Fitting an antibody to the charged helices of a DUF3293 protein

A surface of arginines and glutamates, mixed with small greasy patches, poses an awkward chemical problem. Its charges are comfortable in water, so a binder that covers them must offer something in return. Such is our site on a DUF3293 domain-containing protein from Burkholderiales, formed by helices and neighboring loops.

The target sequence: MRIDVRNPALAELYKAFGAETCVFITACNPNGVLLSDGENLKLQEQLLRELGVRSLDYLPGEGKHPTGNWPGEPSFLVFGLSLEAAKTLGRRFHQNAVVWCGSDAIPQLLILR

The starting antibody Fv: VH: EVKLHQSGAELVNPGASVKISCKAPGYTYDYDFTEWVKQRPGHGLEWIGEIDDDDGLTNYNEKFKDKATFTADTSSNTAYMQLSSLTSDDSAVYYCAKLGAQYWGQGTTVTVSS VL: DIELTQSPSSMYASLGERVTITCKASQDIDNFLNWFQQKPGKSPKTLIYHANKLKDGVPSRFSGSGSGQDYSLIISSLEFEDMGIYYCLQDLALPFTFGGGTKLELK

Co-folded model of the target and the binder:
Amino acid sequence: MRIDVRNPALAELYKAFGAETCVFITACNPNGVLLSDGENLKLQEQLLRELGVRSLDYLPGEGKHPTGNWPGEPSFLVFGLSLEAAKTLGRRFHQNAVVWCGSDAIPQLLILR
Amino acid sequence: EVKLHQSGAELVNPGASVKISCKAPGYTYDYDFTEWVKQRPGHGLEWIGEIDDDDGLTNYNEKFKDKATFTADTSSNTAYMQLSSLTSDDSAVYYCAKLGAQYWGQGTTVTVSS
Amino acid sequence: DIELTQSPSSMYASLGERVTITCKASQDIDNFLNWFQQKPGKSPKTLIYHANKLKDGVPSRFSGSGSGQDYSLIISSLEFEDMGIYYCLQDLALPFTFGGGTKLELK
């Protein structure tokens, strides 16, 4: 998934999940501070519980930094959140950014700080 | 019914600190964050903030960031809120809650003497 | 901050009446709205979550409706034990915020 480039595969996923929005999000490494894999697993489990209590559909994934200097982060592609709900979810887990996509299937980097 | 158990009432002097505990029963694991809420007569309910009991991630309402400090002890399923530099405005009932799991503690009354 | 305005602030109603309490948000909150009941001297008790979902163990005379900015709690036939104060809470955006409450008293 690339920022500002229409993603046809994402448009197909919208049909499969009956959704018009998605957010690519992680709970790993809050505030951009690298944590151990064990600490990040606990945070990811907490994010998963938040998705579950809201009955949200998701797919697992991995986020990579554009420069290649940042280790990959386990992530979720979450469907059906409004823009504001997606931003709030990222802020609750102290993420610096999330990748949002509306119905046009063009991903956007949203800065949360 | 699942309930959170809070520590007992506190009577304290101005300028002091208090620490309120909130214990979840061991069989009720499906909790995301522990939420903390303040209630004063005539002022309704105010969200103070939250802590992830497992790894200490916190979010504070800006209004309370210099007043409240959250900690947790995962081995005992207990979250804590410390209130510092107490004034009469801090006299209230304080609740913990698991809003995602939809249950509340019984409340802890804090009274700051004159 | 998202402001929640509850109406009415207080009301009297008779046993068996249909009671409607409203909660208006300052912006669209996308059904991230919860309803609580608080009886005198007791902690709040969750009635409705996600605007219209009834918590297990809550009597079916309680229901929630609404969308966007406008939400309602409905008691289809008031019973004696329903006296108390009712609050709404939005959990869309930080900080989470409560409505001012609606005091329901028997006539």

HC and LC denote the antibody's heavy and light chains, and numbering runs sequentially along each chain. All structures and binding outcomes here come from computed models of the complex, not from measurements. Each trial edits the baseline, meaning the best design so far.

What happens with HC Y31R+E50D, in CDR-H1 and CDR-H2? Result: predicted affinity is lower. In the baseline, the backbone of HC Tyr31 hydrogen-bonds to target Arg49, and HC Glu50 forms a salt bridge with target Arg92. The edited antibody cannot be placed reliably. A new positive charge near Arg49 or a shorter acid facing Arg92 could be responsible.

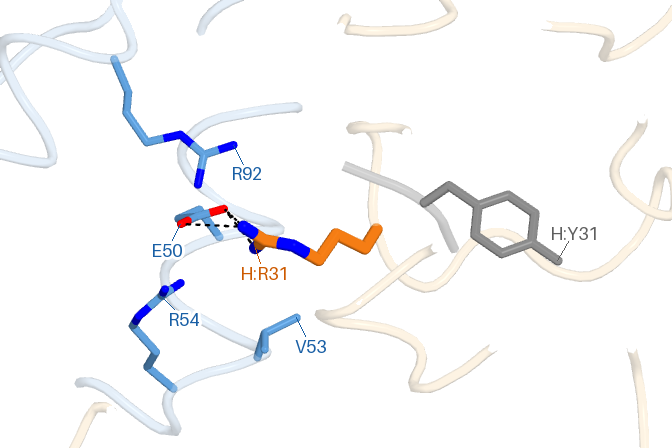
HC Y31R with target Glu50, Val53, Arg54 and Arg92; in the close-ups the old side chain is gray, the new one orange and the target's residues blue. Throughout, dashed lines are the polar contacts of just the one model drawn; the text counts only contacts that most of the models share.

How about LC F32Q+L92H, in CDR-L1 and CDR-L3? Result: the pair is disfavored by the calculation. LC Phe32 rests against target Arg54 and Ala85, while LC Leu92 covers target Glu84 and Ala85 and hydrogen-bonds through its backbone to Thr88. The polar replacements leave the binding arrangement uncertain, perhaps because Ala85 loses its hydrophobic cover.

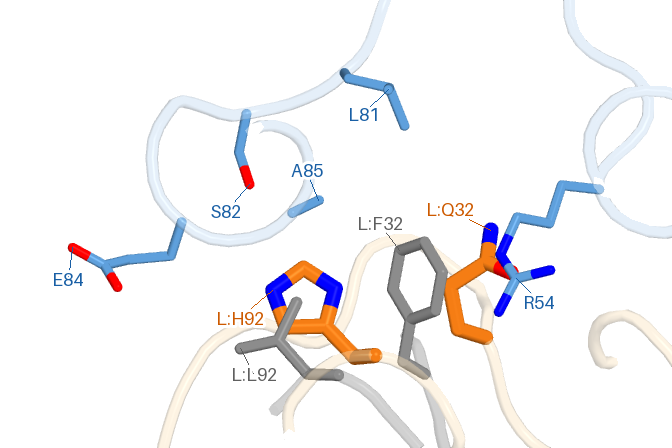
LC F32Q+L92H with target Arg54, Ser82, Glu84 and Ala85.

What does LC F32Y do? Result: it is predicted to boost binding. The ring still meets target Ala85, and the residue now hydrogen-bonds to the backbone of target Ser82, though the Arg54 contact lapses. Tyrosine plausibly suits this spot by adding a polar tip while keeping the ring. Elsewhere, HC Tyr31 and HC Phe33 gain packing on target Arg49 and Glu50 respectively, and HC Asp32 loses its bond to target Gln46. The edit joins the baseline.

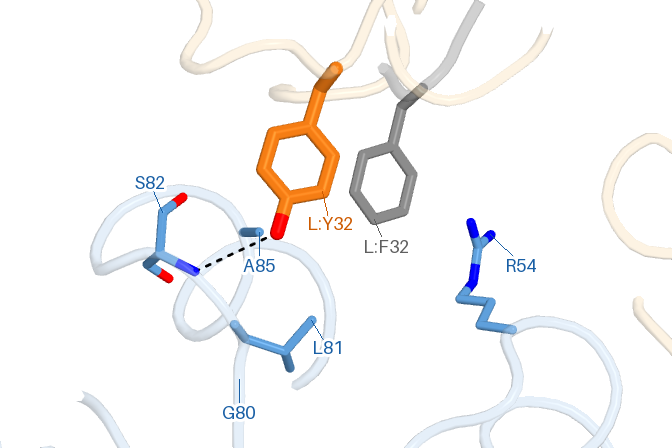
LC F32Y with target Arg54, Ser82 and Ala85.

What comes of LC F96L, in CDR-L3? Result: this is a much poorer predicted binder. LC Phe96 lies against target Arg92, and with leucine no dependable model of the complex emerges. An aromatic face can pair with arginine's flat, charged end, which a branched aliphatic group probably cannot imitate.

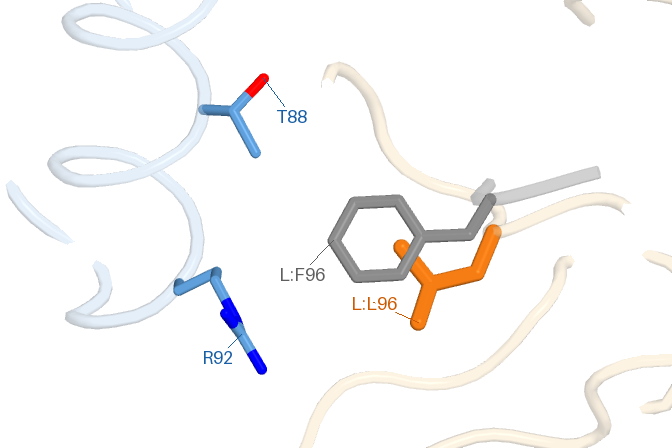
LC F96L with target Thr88 and Arg92.

How does HC L57F, in CDR-H2, fare? Result: predicted affinity is far lower. HC Leu57 nestles against target Phe93 and His94, but the phenylalanine version has no clear docking position. Both side chains are hydrophobic, so the trouble may be the ring's size and rigidity.

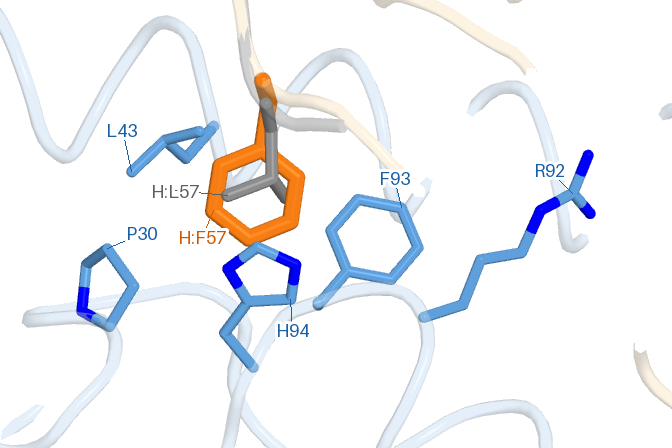
HC L57F with target Pro30, Leu43, Phe93 and His94.

And HC L57S + LC D30A? Result: the calculation strongly disfavors them. Serine removes most of the side chain that meets target Phe93 and His94, while alanine trims a CDR-L1 residue that touches target Ser82. The modelled complex is too uncertain to read. Lost packing is a reasonable guess, though it could be at either site.

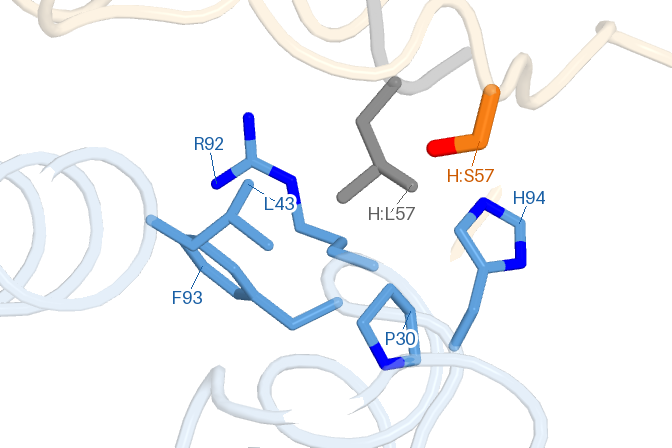
HC L57S with target Pro30, Leu43, Phe93 and His94.

What follows from HC T58A+L99F, in CDR-H2 and CDR-H3? Result: together they are predicted to be helpful. HC Ala58 keeps threonine's backbone hydrogen bond to target His94, and HC position 99 has no consistent target contact before or after.

The changes lie elsewhere. LC Tyr32 packs against target Arg54, LC His50 hydrogen-bonds to it, and the framework residue LC Tyr49 reaches target Val53. Meanwhile HC Phe33, Asp52 and Asp54 lose contacts with target Glu50, Gln46 and Arg49 respectively. The Fv may be sitting a little differently, but neither edit can be credited alone. Both are carried forward.

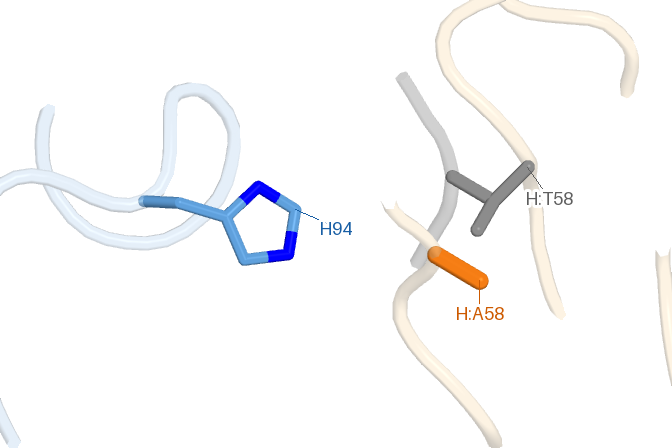
HC T58A with target His94.

What about HC E50Q, which keeps the length and removes the charge? Result: it is predicted to be very harmful. The salt bridge to target Arg92 gives way to a glancing contact, and HC Glu35 loses its own bridge to that arginine. The two acids appear to hold Arg92 cooperatively.

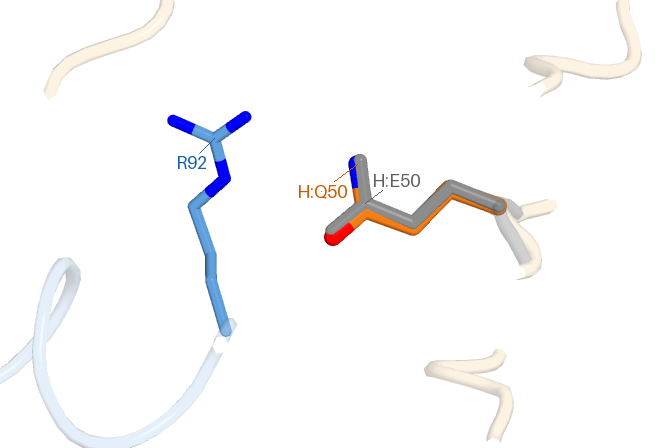
HC E50Q with target Arg92.

Where does HC D52N+G100N lead? Result: this design is a better predicted binder. In CDR-H2, HC Asn52 hydrogen-bonds to target Gln46, as the aspartate does in the current baseline. In CDR-H3, HC Gly100 has no stable contact, whereas asparagine hydrogen-bonds to target Glu50 and packs against Val53. HC Tyr31 and HC Asp54 also gain contacts with target Lys42 and Leu43 respectively. The new reach from CDR-H3 is a tempting explanation, but the edits are not tested separately. Both enter the baseline.

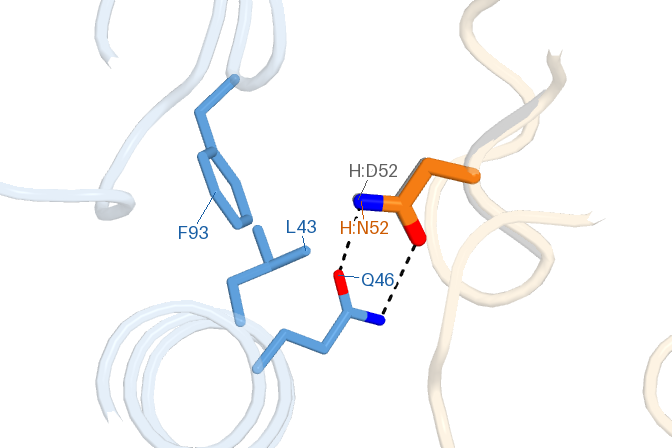
HC D52N with target Leu43, Gln46 and Phe93.

What is the effect of HC L57I + LC K53D? Result: the combination is predicted to diminish binding. Isoleucine keeps leucine's current partners, target Pro30 and His94. In CDR-L2, LC Lys53 hydrogen-bonds to target Ser55, and the shorter, oppositely charged aspartate finds no lasting partner. That loss may matter, although a cost from isoleucine cannot be excluded. Peripheral packing on target Lys42, Leu43 and Val53 also slips.

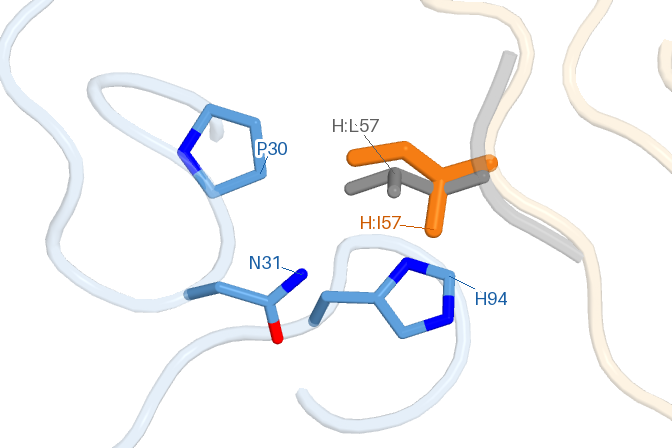
HC L57I with target Pro30, Asn31 and His94.

How does CDR-L3 respond to LC D91N+L92R? Result: predicted affinity falls sharply. LC Asp91 forms a salt bridge with target Arg54, which neutral asparagine only brushes. LC Arg92 keeps the backbone bond to target Thr88 and the contact with Glu84, but leaves Ala85. LC Asp30 gains a bond to target Ser82, while the same peripheral packing slips. The broken salt bridge is a likely contributor.

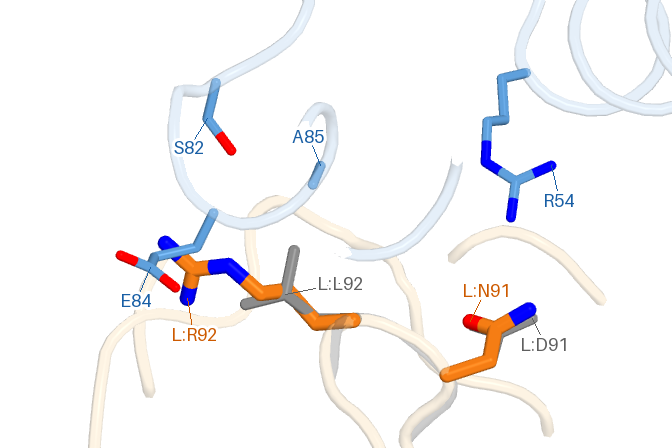
LC D91N+L92R with target Arg54, Ser82, Glu84 and Ala85.

What does HC E50D do on its own? Result: it is disfavored by the calculation. The salt bridge to target Arg92 survives, but LC Leu94 loses touch with that arginine, and hydrogen bonds from HC Asn59 to target His94 and from HC Tyr31 to target Arg49 disappear. The shorter acid may keep its partner only by shifting the interface. Judging by the larger predicted penalty for glutamine, charge matters most here and length comes next.

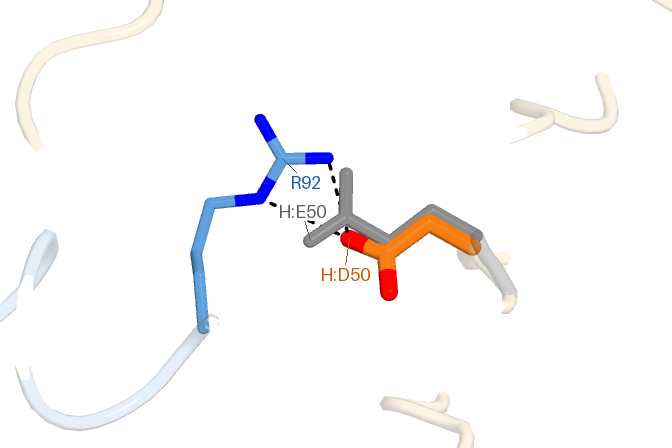
HC E50D with target Arg92.

What about LC L94V, in CDR-L3? Result: the edit is predicted to be harmful. Leucine lies against target Arg92, whereas valine only grazes it and Thr88, probably because it is a carbon shorter. Across the interface, HC Tyr31 loses its contacts with target Lys42 and Arg49.

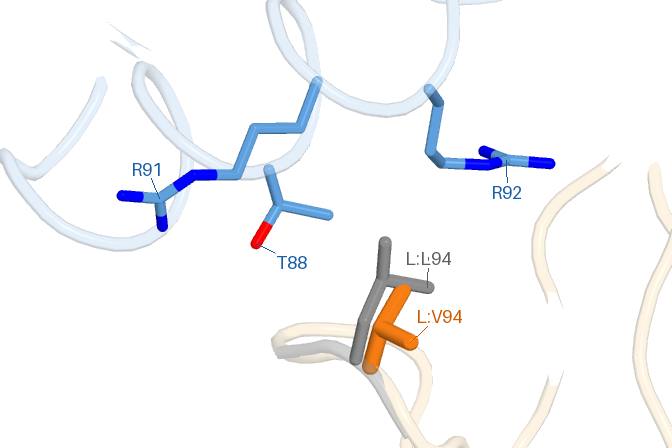
LC L94V with target Thr88, Arg91 and Arg92.

How do HC D54K + LC L94N fare together? Result: they make a poorer predicted binder. In CDR-H2, HC Asp54 touches target Lys42 and Leu43; lysine trades Leu43 for Gln46 and puts a like charge beside Lys42. LC Asn94 comes away from target Arg92. HC Tyr31 loses the same contacts as with valine, though LC Asp30 gains a bond to target Ser82. The resemblance suggests that losing LC Leu94 accounts for some of the cost.

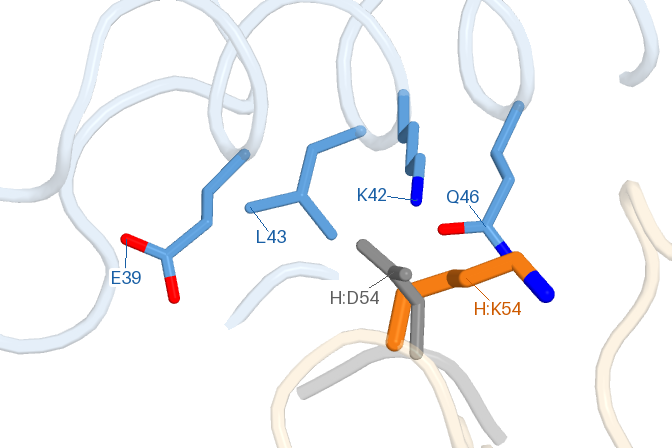
HC D54K with target Glu39, Lys42, Leu43 and Gln46.

What happens with LC Y32T+F96W? Result: the pair is predicted to diminish binding greatly. Threonine gives up tyrosine's packing on target Arg54 and Ala85, and tryptophan scarcely meets target Arg92. Arg54 also loses its salt bridge with LC Asp91, and the hydrogen bond from LC His50 moves to its backbone. HC Asn100 leaves target Val53, while HC Glu50 gains packing on target Arg92. With both arginines' surroundings disturbed, either edit could be to blame.

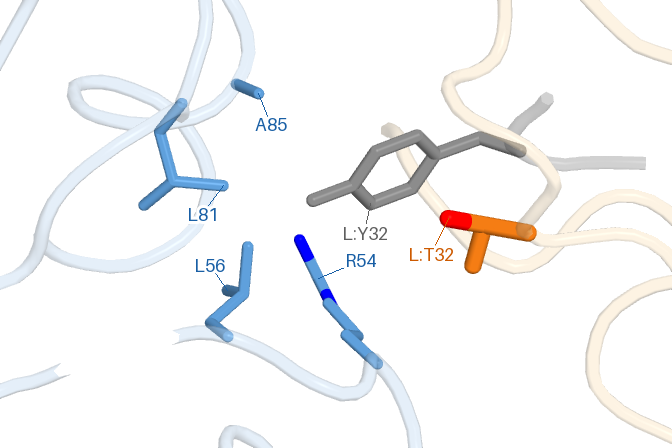
LC Y32T with target Arg54, Leu56, Leu81 and Ala85.

And HC Y31E? Result: it is predicted to be harmless, with no clear gain. Tyrosine packs against target Lys42 and Gln46 and makes backbone hydrogen bonds to Gln46 and Arg49. Glutamate keeps only the bond to Arg49 and packs against that residue, while HC Asp54 loses target Leu43. An acid near these basic residues may offset the missing ring. The baseline keeps tyrosine.

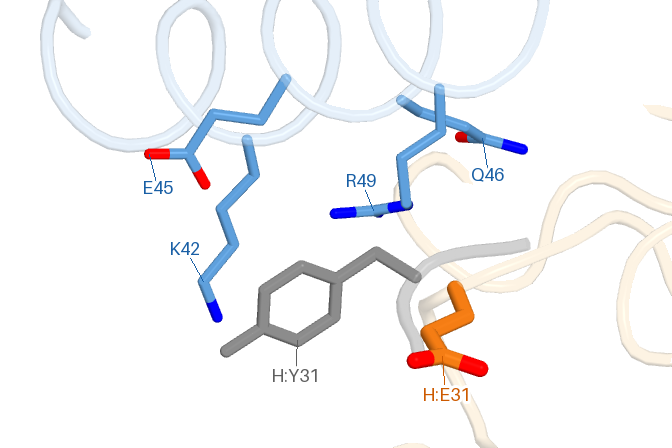
HC Y31E with target Lys42, Glu45, Gln46 and Arg49.

What comes of HC D30V + LC L92E? Result: predicted affinity is lower. HC Asp30, in CDR-H1, only skims target Arg49, and valine has no regular contact. LC Glu92 retains leucine's contacts and hydrogen-bonds to target Ser82, as LC Asp30 now does too. However, it places an acid beside target Glu84, and packing on target Lys42, Leu43 and Val53 is lost. These costs may outweigh the new bonds.

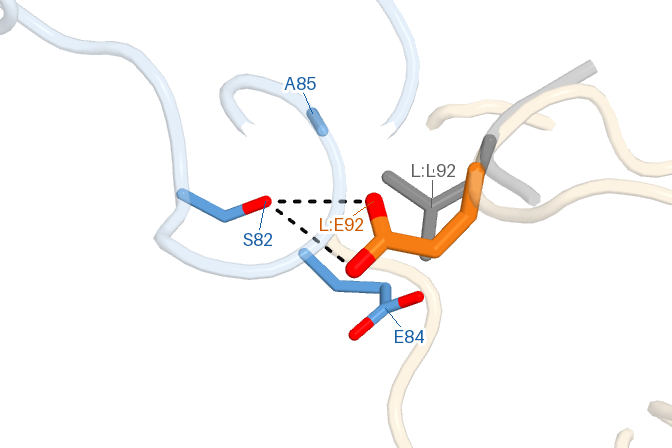
LC L92E with target Ser82, Glu84 and Ala85.

How about HC D32Q+L57Q? Result: the calculation disfavors this pair. HC Gln32, in CDR-H1, packs against target Gln46, which aspartate hardly reaches. HC Gln57 stays on target His94 and exchanges packing on Pro30 for a hydrogen bond to Asn31. HC Asp30 gains a salt bridge with target Arg49 as HC Tyr31 loses its backbone bond there. With gains and losses so mixed, the contacts offer no clear explanation.

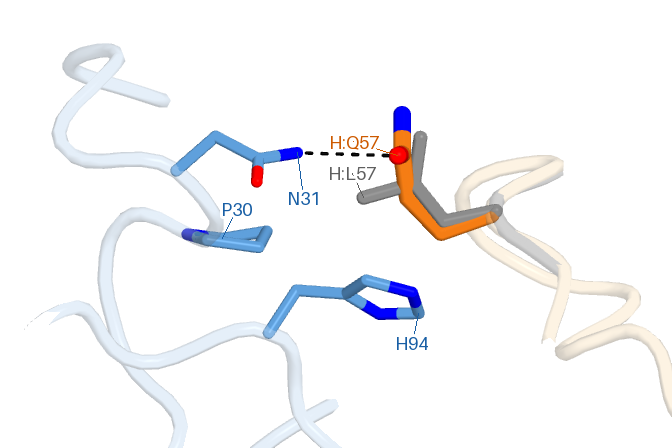
HC L57Q with target Pro30, Asn31 and His94.

The best design overall carries LC F32Y and HC D52N+T58A+L99F+G100N. It is a far better predicted binder than the starting antibody, and its interface is modelled with confidence.

The final sequence: VH: EVKLHQSGAELVNPGASVKISCKAPGYTYDYDFTEWVKQRPGHGLEWIGEINDDDGLANYNEKFKDKATFTADTSSNTAYMQLSSLTSDDSAVYYCAKFNAQYWGQGTTVTVSS VL: DIELTQSPSSMYASLGERVTITCKASQDIDNYLNWFQQKPGKSPKTLIYHANKLKDGVPSRFSGSGSGQDYSLIISSLEFEDMGIYYCLQDLALPFTFGGGTKLELK

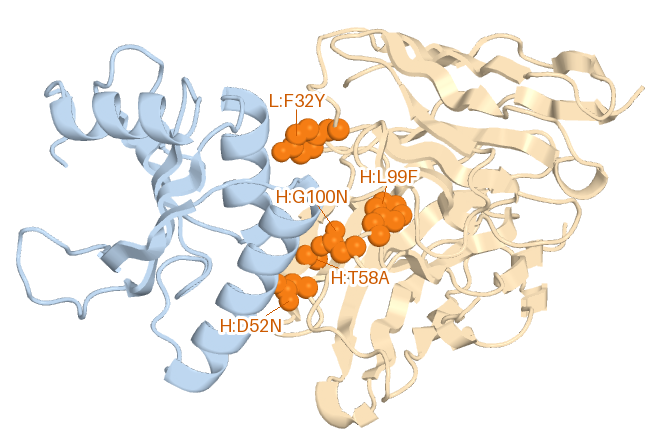
The whole final complex, with the target pale blue, the binder pale orange and the side chains that differ from the start shown as orange spheres.

The predictions favor a binder that gives the target's arginines both opposite charge and close packing. Target Arg92 is held by HC Glu35 and Glu50 and flanked by HC Phe33, LC Leu94 and LC Phe96. Single edits support a full-length acid at HC position 50, leucine over valine at LC position 94, and phenylalanine over leucine at LC position 96. Target Arg54 has a similar arrangement, with LC Asp91 supplying the charge and LC His50 and Tyr32 the rings. Tyrosine is the preferred residue among those tried at LC position 32, although its bond to target Ser82 is absent from the final model.

Around these anchors, the models favor leucine at HC position 57, against target Pro30 and His94, and at LC position 92, over target Glu84 and Ala85, though the evidence comes mostly from paired edits. HC Asn52, HC Asn100 and LC Lys53 provide polar partners for target Gln46, Glu50 and Ser55 respectively, without their individual worth being established. HC position 31 accepts either tyrosine or glutamate.

The calculations argue against neutralizing the acids that face the arginines, shrinking the side chains around them, or putting a bulky ring at HC position 57. Nor is an extra hydrogen bond enough: several designs gain one, lose contacts elsewhere and end up with lower predicted affinity.